Target, an XRE family transcriptional regulator from Desulfomicrobium: MSPKKTSAHDLPGSPAANLERLGRNIRAARKLRALSMQDLAARTMTTRETIRRLENGHPGVSLGVLAHVLWVLQLDDQLGGMASLESDPVGRAMAVSRLPRRVTTEVSDDLDF

Starting antibody Fv: VH: DVQLQESGPGLVKPSQSLSLTCTVTGYSITSPYLWNWIRQFPGNELEWMGYIDAKGETYYNPSLKSRISITRDTSKNQFFLQLNPVTTEDTATYYCARDELREGTLAYWGQGTLVTVSA VL: DIKMTQSPSLMSASPGEKVTMTCSASSSVLTVYWYQQKPRSSPKPWIYLTSNLASGVPARFSGSGSGTSYSLTISSMEAEDAATYYCQQKSDSLITFGAGTKLEIK

Co-folded model of the target and the binder:
Amino acid sequence: MSPKKTSAHDLPGSPAANLERLGRNIRAARKLRALSMQDLAARTMTTRETIRRLENGHPGVSLGVLAHVLWVLQLDDQLGGMASLESDPVGRAMAVSRLPRRVTTEVSDDLDF
Amino acid sequence: DVQLQESGPGLVKPSQSLSLTCTVTGYSITSPYLWNWIRQFPGNELEWMGYIDAKGETYYNPSLKSRISITRDTSKNQFFLQLNPVTTEDTATYYCARDELREGTLAYWGQGTLVTVSA
Amino acid sequence: DIKMTQSPSLMSASPGEKVTMTCSASSSVLTVYWYQQKPRSSPKPWIYLTSNLASGVPARFSGSGSGTSYSLTISSMEAEDAATYYCQQKSDSLITFGAGTKLEIK
């Protein structure tokens, strides 16, 4: 008997909790705009069941659905800010450490492969 | 620009069926908007009748649920209202309208068509 | 079904006067929408989500309220503001309009 295939959506606890928090935030934002799950589904070309899964933090919901839902809620600009350099202290530190006092071709060439 | 235009008979007899067409230009009715019918009575009161969504699913005002049908023909970019049977109390100006996704308002309206129900 | 009651049904104001009209819901709603309609025209979006002005609406308009009580205010009446104003709610996918307030210029 073949072993049952595990889901690619099994997440560690912290990402899972963050998706659940995101889902609760979306539910609250939808309700504050007087939208039913069916209304939001109609506006995003998806199903009420997919909206329910999103609001429960289900990791299998596509990024496309998430982006479309956030756009209807007027919150999609938050996606563009995720993982930005401004929000990334480690990335900023690495970027500063790579900036020479003067620009040289040797430093520039090392990372352009 | 999206434009909506209502068409159909201006006079209908009581106990018969009212049938109206909304012709949409400049945008597809399969786009993820709500495609609505609204009527305005002679005293200027507005009544939302129902909508059809981009998937073809319908939602109706409960006061009309036994009499109303909203359908569409995506190849003609049209959606339809049927109200059956009608009485003289259904005399009104009938509008079709598309919502605005992010604001949630009924943003684009046709010019309206008067339907008189009279013997 | 939630009934929306607008008051007054008819009012007049002189240029420059502050105008306030009300919209009451029979039970609590999350938000209301307002539409302006002039004679021989279809209604236009005016205020959405209680307090946000639709595109092109003059800044002298404002909306406020919560629960069962909402209002539309014009800080200084202008002749072009003479129209009928409808409030609208949406609850459980049901859309309900008030009967309208007709605003005339004196």

The site spans target residues Lys31 to Met45, together with Trp71, Val72 and Gln74, and mixes helices with loops. Antibody residues are marked HC (heavy chain) or LC (light chain) and numbered sequentially along each chain; unmarked residues are the target's. All structures and binding changes here are computed predictions, not observations. Each round is compared with the reference, the best design so far, initially the starting Fv.

## Round 1

LC Leu49 (CDR-L2) and LC Lys90 (CDR-L3) have no assignable contacts, because the starting Fv has no reliable pose. Do LC Leu49Phe and LC Lys90Leu sacrifice predicted binding strength?

Prediction: No, it is roughly preserved. Adding an aromatic ring and removing a charge leave the pose unresolved, and the reference stays.

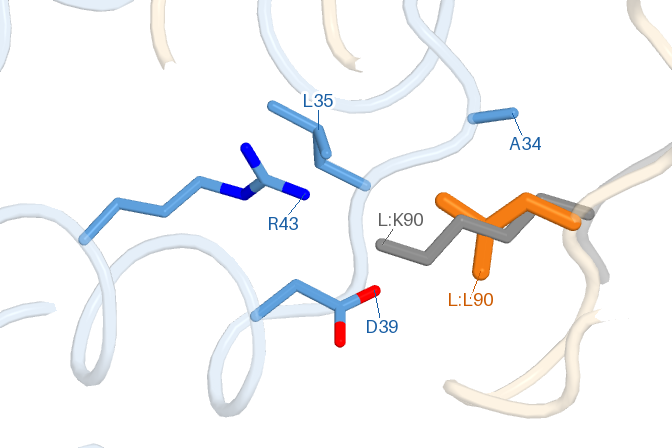
LC Lys90Leu with Ala34, Leu35, Asp39 and Arg43, showing the old side chain in gray, the new in orange and target residues in blue. Each close-up shows one of several predicted models, with close polar atoms joined by dashes; the text goes by what most predictions agree on, which may be fewer bonds.

## Round 2

LC Val29 and LC Leu30, in CDR-L1, likewise have no known partners. Should we expect LC Val29Ile and LC Leu30Ala to leave binding intact, or change it?

Prediction: Leave it about the same. Resizing these nonpolar side chains yields no dependable pose, and neither mutation is kept.

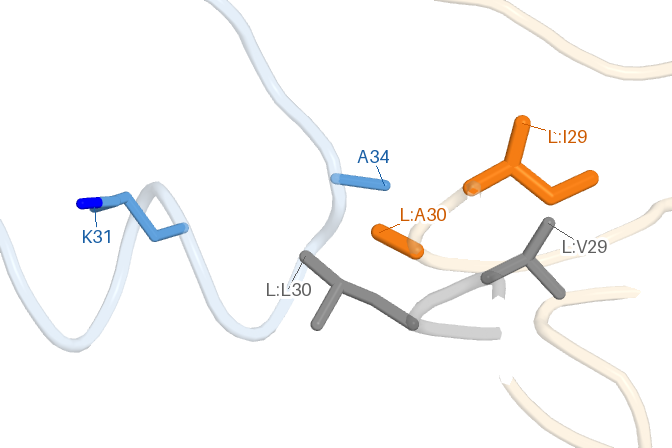
LC Val29Ile and LC Leu30Ala with Lys31 and Ala34.

## Round 3

HC Gly104 (CDR-H3) lacks a side chain and, like LC Leu30, has no established contacts. How does modelled binding shift, if at all, with HC Gly104Phe and LC Leu30Val?

Prediction: It shifts sharply upward, and a confident pose emerges. HC Phe104 packs against Arg33, Leu35, Arg43 and Val72, while LC Val30 meets Leu32 and Ala34. Both plausibly bury nonpolar surface, though their contributions cannot be separated here. This variant becomes the reference.

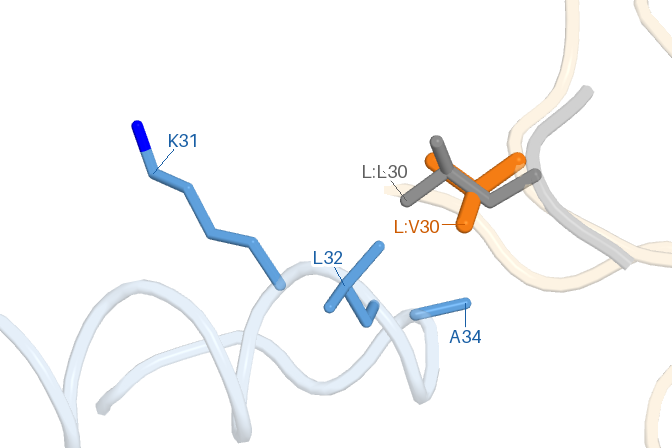
LC Leu30Val with Lys31, Leu32 and Ala34.

## Round 4

HC Arg102 (CDR-H3) lies against Trp71, Val72 and Gln74, hydrogen-bonding to Trp71's backbone and, through its own backbone, to Gln74. LC Leu49 rests on Arg33, and LC Ser93 (CDR-L3) hydrogen-bonds to Ser36. Do HC Arg102Tyr, LC Leu49Tyr and LC Ser93Lys sacrifice predicted strength?

Prediction: Yes, severely, and no reliable pose remains. Three contact positions change together, so this round alone cannot identify the cause. The reference stays.

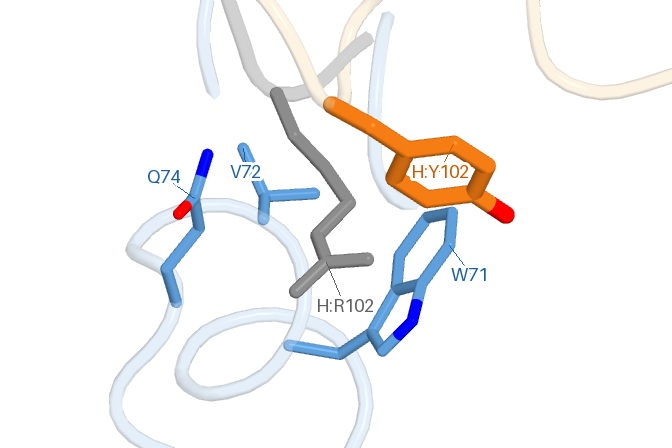
HC Arg102Tyr overlaid on the reference pose, with Trp71, Val72 and Gln74.

## Round 5

HC Leu34 (CDR-H1) packs against Ala42 and Arg43, and HC Asp99 (CDR-H3) forms a salt bridge with Arg43. Should we expect HC Leu34Met and HC Asp99Leu to change binding?

Prediction: Yes, for the worse. HC Met34 keeps the same partners, but HC Leu99 only grazes Arg43, and CDR-H2 loses packing on Ala42 and Met45. The missing charge pair is a likely cause, despite a new one between HC Arg102 and Asp76. Both mutations are dropped.

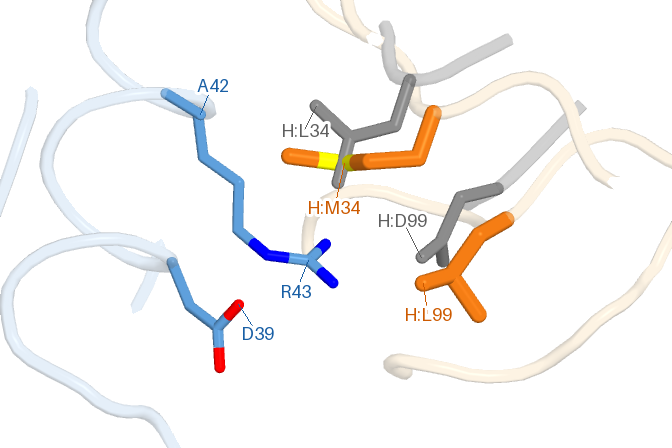
HC Leu34Met and HC Asp99Leu with Asp39, Ala42 and Arg43.

## Round 6

HC Arg102 combines packing and hydrogen bonding across Trp71, Val72 and Gln74. How does modelled binding respond to HC Arg102Ser alone?

Prediction: It falls steeply, and the pose becomes uncertain. Serine is probably too short to reproduce arginine's packing or reach Trp71's backbone. Arginine stays.

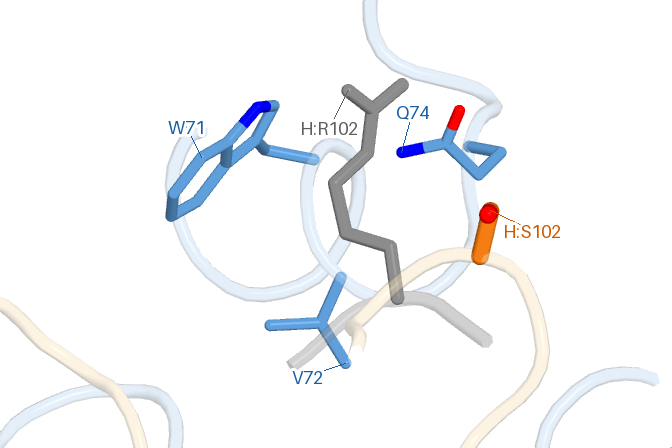
HC Arg102Ser with Trp71, Val72 and Gln74.

## Round 7

LC Val30 sits against Leu32 and Ala34. Does LC Val30Thr sacrifice predicted strength?

Prediction: No, it is essentially preserved. Threonine keeps both contacts, probably because it shares valine's branched shape. Asp39 gains a hydrogen bond from LC Ser93 but loses its salt bridge with LC Lys90. The reference is unchanged.

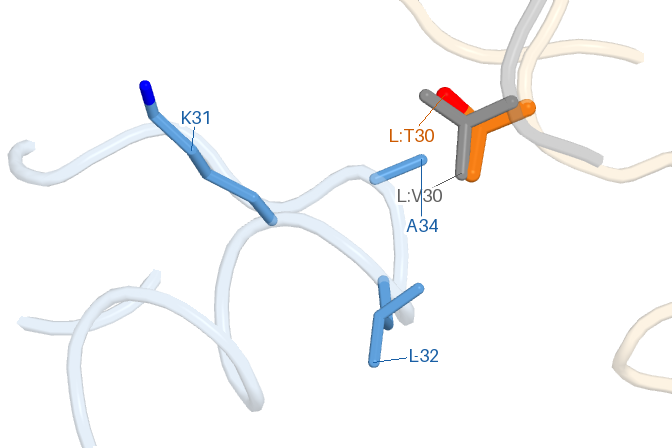
LC Val30Thr with Lys31, Leu32 and Ala34.

## Round 8

LC Ser93 hydrogen-bonds to Ser36. Should we expect LC Ser93Asp to leave binding intact, or change it?

Prediction: Change it, for the better. LC Asp93 retains the bond to Ser36, and its carboxylate may be a stronger acceptor. It also approaches the like-charged Asp39, so the contacts do not fully explain the gain. The mutation joins the reference.

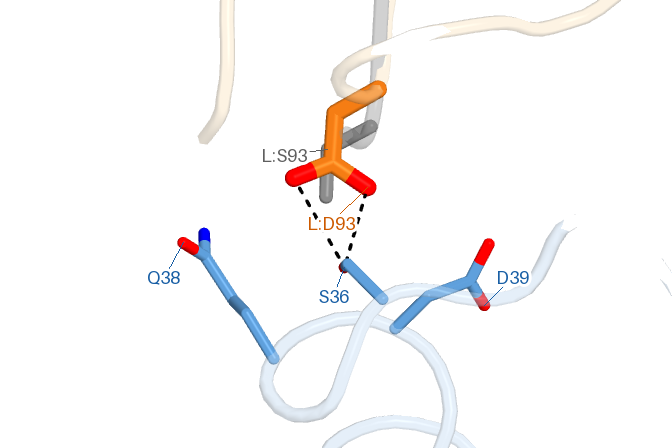
LC Ser93Asp with Ser36, Gln38 and Asp39.

## Round 9

HC Asp99 pairs with Arg43, while HC Phe104 nestles among Arg33, Leu35, Arg43 and Val72. Which way, if either, does modelled binding move with HC Asp99Ser and HC Phe104Arg?

Prediction: Far downward. HC Ser99 makes no lasting contact. HC Arg104 keeps some packing and hydrogen-bonds to Arg33's backbone, but misses Val72. HC Arg102 and LC Val30 also lose contacts. Removing an acid and adding a base beside two target arginines is probably unfavorable, and the pair is discarded.

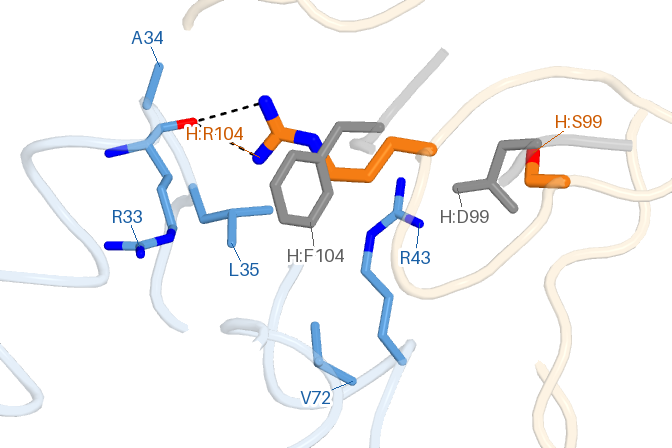
HC Asp99Ser and HC Phe104Arg with Arg33, Leu35, Arg43 and Val72.

## Round 10

HC Leu101 (CDR-H3) packs against Arg43 and Trp71, and its backbone hydrogen-bonds to Arg43. LC Thr31 (CDR-L1) just brushes Ala34. Do HC Leu101Glu and LC Thr31Met sacrifice predicted strength?

Prediction: Yes, heavily, and the antibody docks differently. HC Glu101 now forms a salt bridge with Arg48 and contacts Arg30, Ser36 and Met37, while LC Met31 meets Ala28 and Leu32. A charge may suit the surface beside Trp71 poorly, though either mutation could drive the move. Neither is kept.

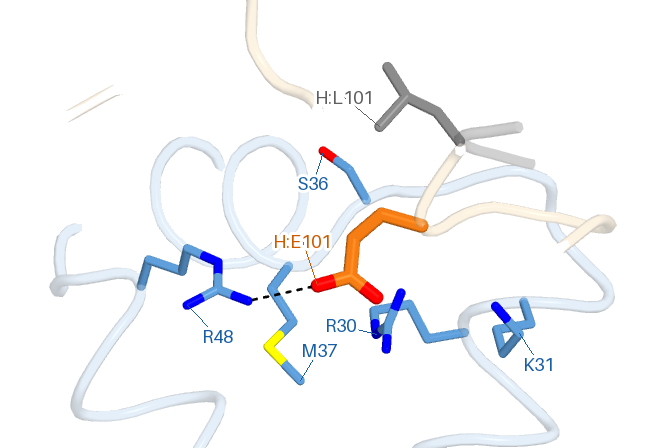
HC Leu101Glu with Arg30, Ser36, Met37 and Arg48, the earlier binder overlaid on the variant's pose.

## Round 11

HC Arg102 still contacts Trp71, Val72 and Gln74. Should we expect HC Arg102Tyr by itself to alter binding?

Prediction: Yes, greatly for the worse, with no trustworthy pose. This mutation could therefore account for round 4 on its own. Since neither serine nor tyrosine substitutes, the position seems to need arginine's flexible reach and charged, hydrogen-donating tip. The reference stands.

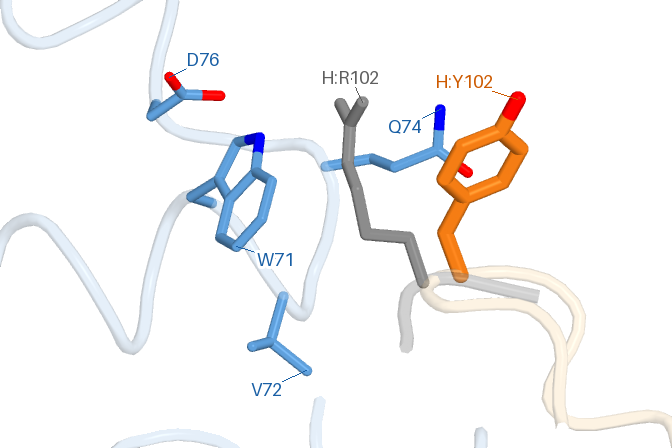
HC Arg102Tyr with Trp71, Val72, Gln74 and Asp76.

## Round 12

HC Tyr51 (CDR-H2) lightly touches Gln38 and Ala42, HC Phe104 lies between Arg33, Leu35, Arg43 and Val72, and LC Asp93 bonds to Ser36. How does modelled binding shift, if at all, with HC Tyr51Phe, HC Phe104Asp and LC Asp93Asn?

Prediction: It drops sharply, leaving no dependable pose. Placing a short acid against Leu35 and Val72 is a plausible cause, but the other mutations may contribute. All are dropped.

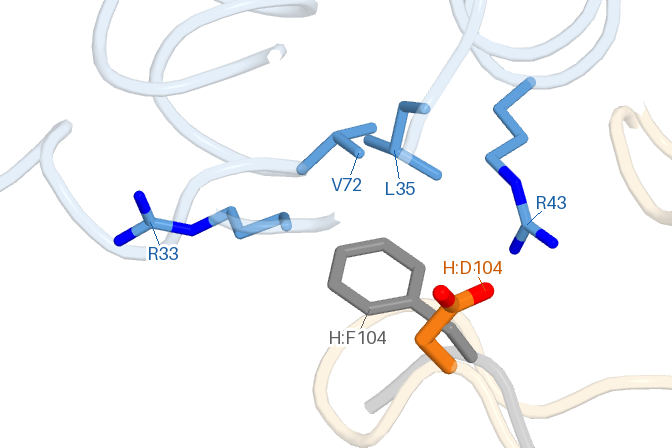
HC Phe104Asp overlaid on the reference pose, with Arg33, Leu35, Arg43 and Val72.

## Round 13

HC Asp99 pairs with Arg43, LC Thr31 skims Ala34, and LC Asp93 bonds to Ser36. Do HC Asp99His, LC Thr31Ile and LC Asp93Gln sacrifice predicted strength?

Prediction: Yes, a great deal. HC His99 and LC Gln93 make only glancing contacts. Losing the salt bridge and the Ser36 bond probably outweighs LC Ile31's packing on Arg33 and Ala34 and a new hydrogen bond from HC Tyr59 to Gln38. The reference stays.

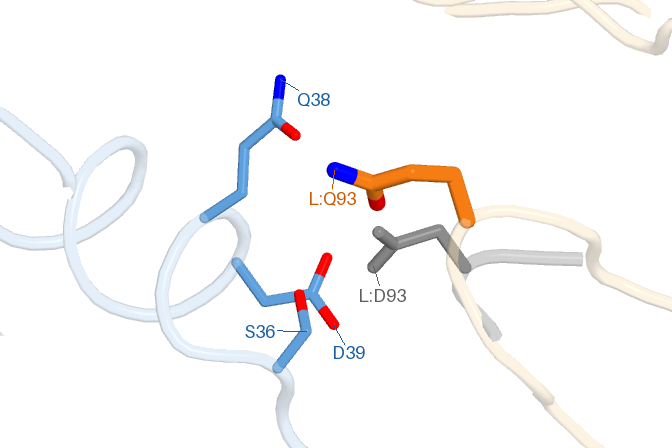
LC Asp93Gln with Ser36, Gln38 and Asp39.

## Round 14

HC Leu34 rests on Ala42 and Arg43, and HC Leu101 on Arg43 and Trp71. HC Lys55 (CDR-H2) packs against Met45 and hydrogen-bonds to Thr46's backbone. Should we expect HC Leu34Gln, HC Lys55Ser and HC Leu101Met to leave binding intact, or change it?

Prediction: Change it, for the better. HC Gln34 hydrogen-bonds to Asp39. HC Met101 keeps leucine's contacts and also reaches Val72, and HC Pro32 gains packing on Arg43. These gains seem to outweigh HC Ser55's lack of stable contact and lost packing at HC Ala54 and LC Val30. No single mutation can be credited, and all three enter the reference.

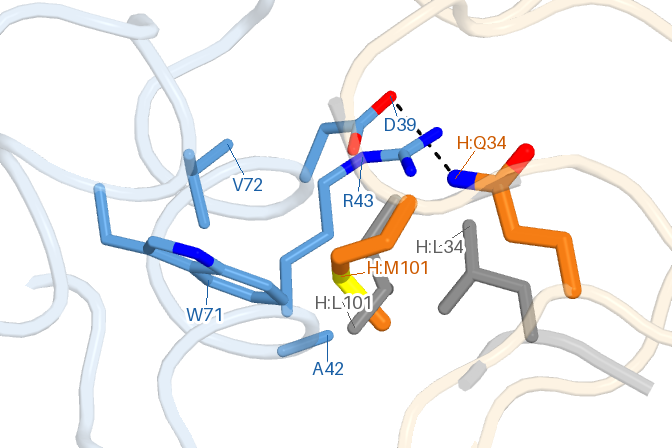
HC Leu34Gln and HC Leu101Met with Asp39, Ala42, Arg43, Trp71 and Val72.

## Round 15

HC Phe104 still packs against Arg33, Leu35, Arg43 and Val72. What happens to modelled binding with HC Phe104Ser?

Prediction: It declines steeply. Serine hardly reaches Leu35 and Arg43, and a salt bridge from HC Arg102 to Asp76 does not compensate. This isolated change suggests that the position needs nonpolar bulk, consistent with rounds 3, 9 and 12. Phenylalanine stays.

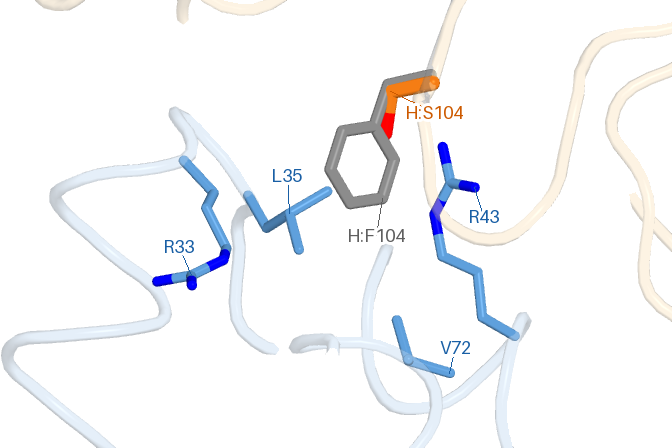
HC Phe104Ser with Arg33, Leu35, Arg43 and Val72.

## Round 16

HC Gln34 bonds to Asp39, LC Val30 packs against Leu32, and LC Thr31 had only marginal contact with Ala34. Do HC Gln34Ser, LC Val30Leu and LC Thr31Ile sacrifice predicted strength?

Prediction: Yes, substantially. HC Ser34 has no steady partner, and LC Leu30 merely grazes Lys31 and Leu32, although LC Ile31 packs on Arg33 and Ala34. Serine is probably too short for Asp39, and leucine may fit less well than valine, but the effects are entangled. None is kept.

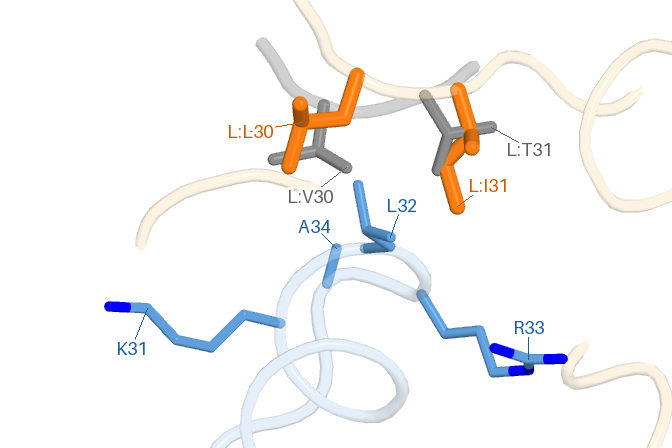
LC Val30Leu and LC Thr31Ile with Lys31, Leu32, Arg33 and Ala34.

## What the predictions favor

The best design comes from round 14 and is predicted to bind far better than the start, with a confident interface. It carries HC Leu34Gln, HC Lys55Ser, HC Leu101Met, HC Gly104Phe, LC Leu30Val and LC Ser93Asp.

Final sequence: VH: DVQLQESGPGLVKPSQSLSLTCTVTGYSITSPYQWNWIRQFPGNELEWMGYIDASGETYYNPSLKSRISITRDTSKNQFFLQLNPVTTEDTATYYCARDEMREFTLAYWGQGTLVTVSA VL: DIKMTQSPSLMSASPGEKVTMTCSASSSVVTVYWYQQKPRSSPKPWIYLTSNLASGVPARFSGSGSGTSYSLTISSMEAEDAATYYCQQKSDDLITFGAGTKLEIK

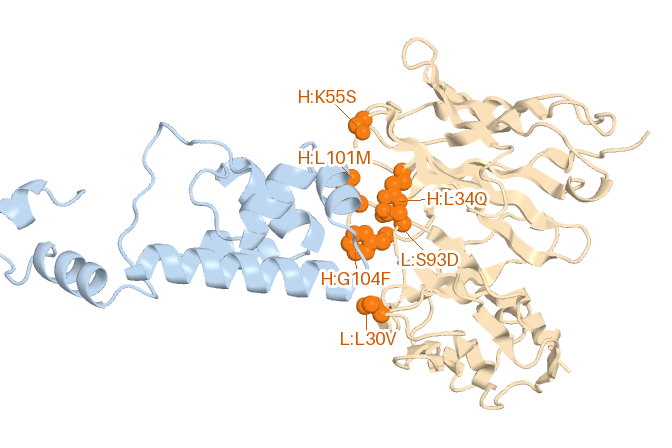
The final complex, with the target in pale blue, the antibody in pale orange and side chains that differ from the start as orange spheres.

The predictions favor an interface centered on CDR-H3. Single mutations give the firmest support to phenylalanine at HC 104, among Arg33, Leu35, Arg43 and Val72, and arginine at HC 102, against Trp71, Val72 and Gln74. Combined mutations suggest an acid at HC 99 for Arg43 and a nonpolar methionine or leucine at HC 101 for Trp71.

Around this core, the predictions favor aspartate at LC 93 for Ser36, a compact valine or threonine at LC 30 for Leu32 and, less certainly, glutamine at HC 34 for Asp39, which also pairs with LC Lys90.

They argue against replacing HC Arg102, neutralizing HC Asp99, shrinking HC Phe104, or putting charges at HC 101 or HC 104. Added packing at LC 31 or a salt bridge to Asp76 does not make up for the accompanying losses in any modelled variant.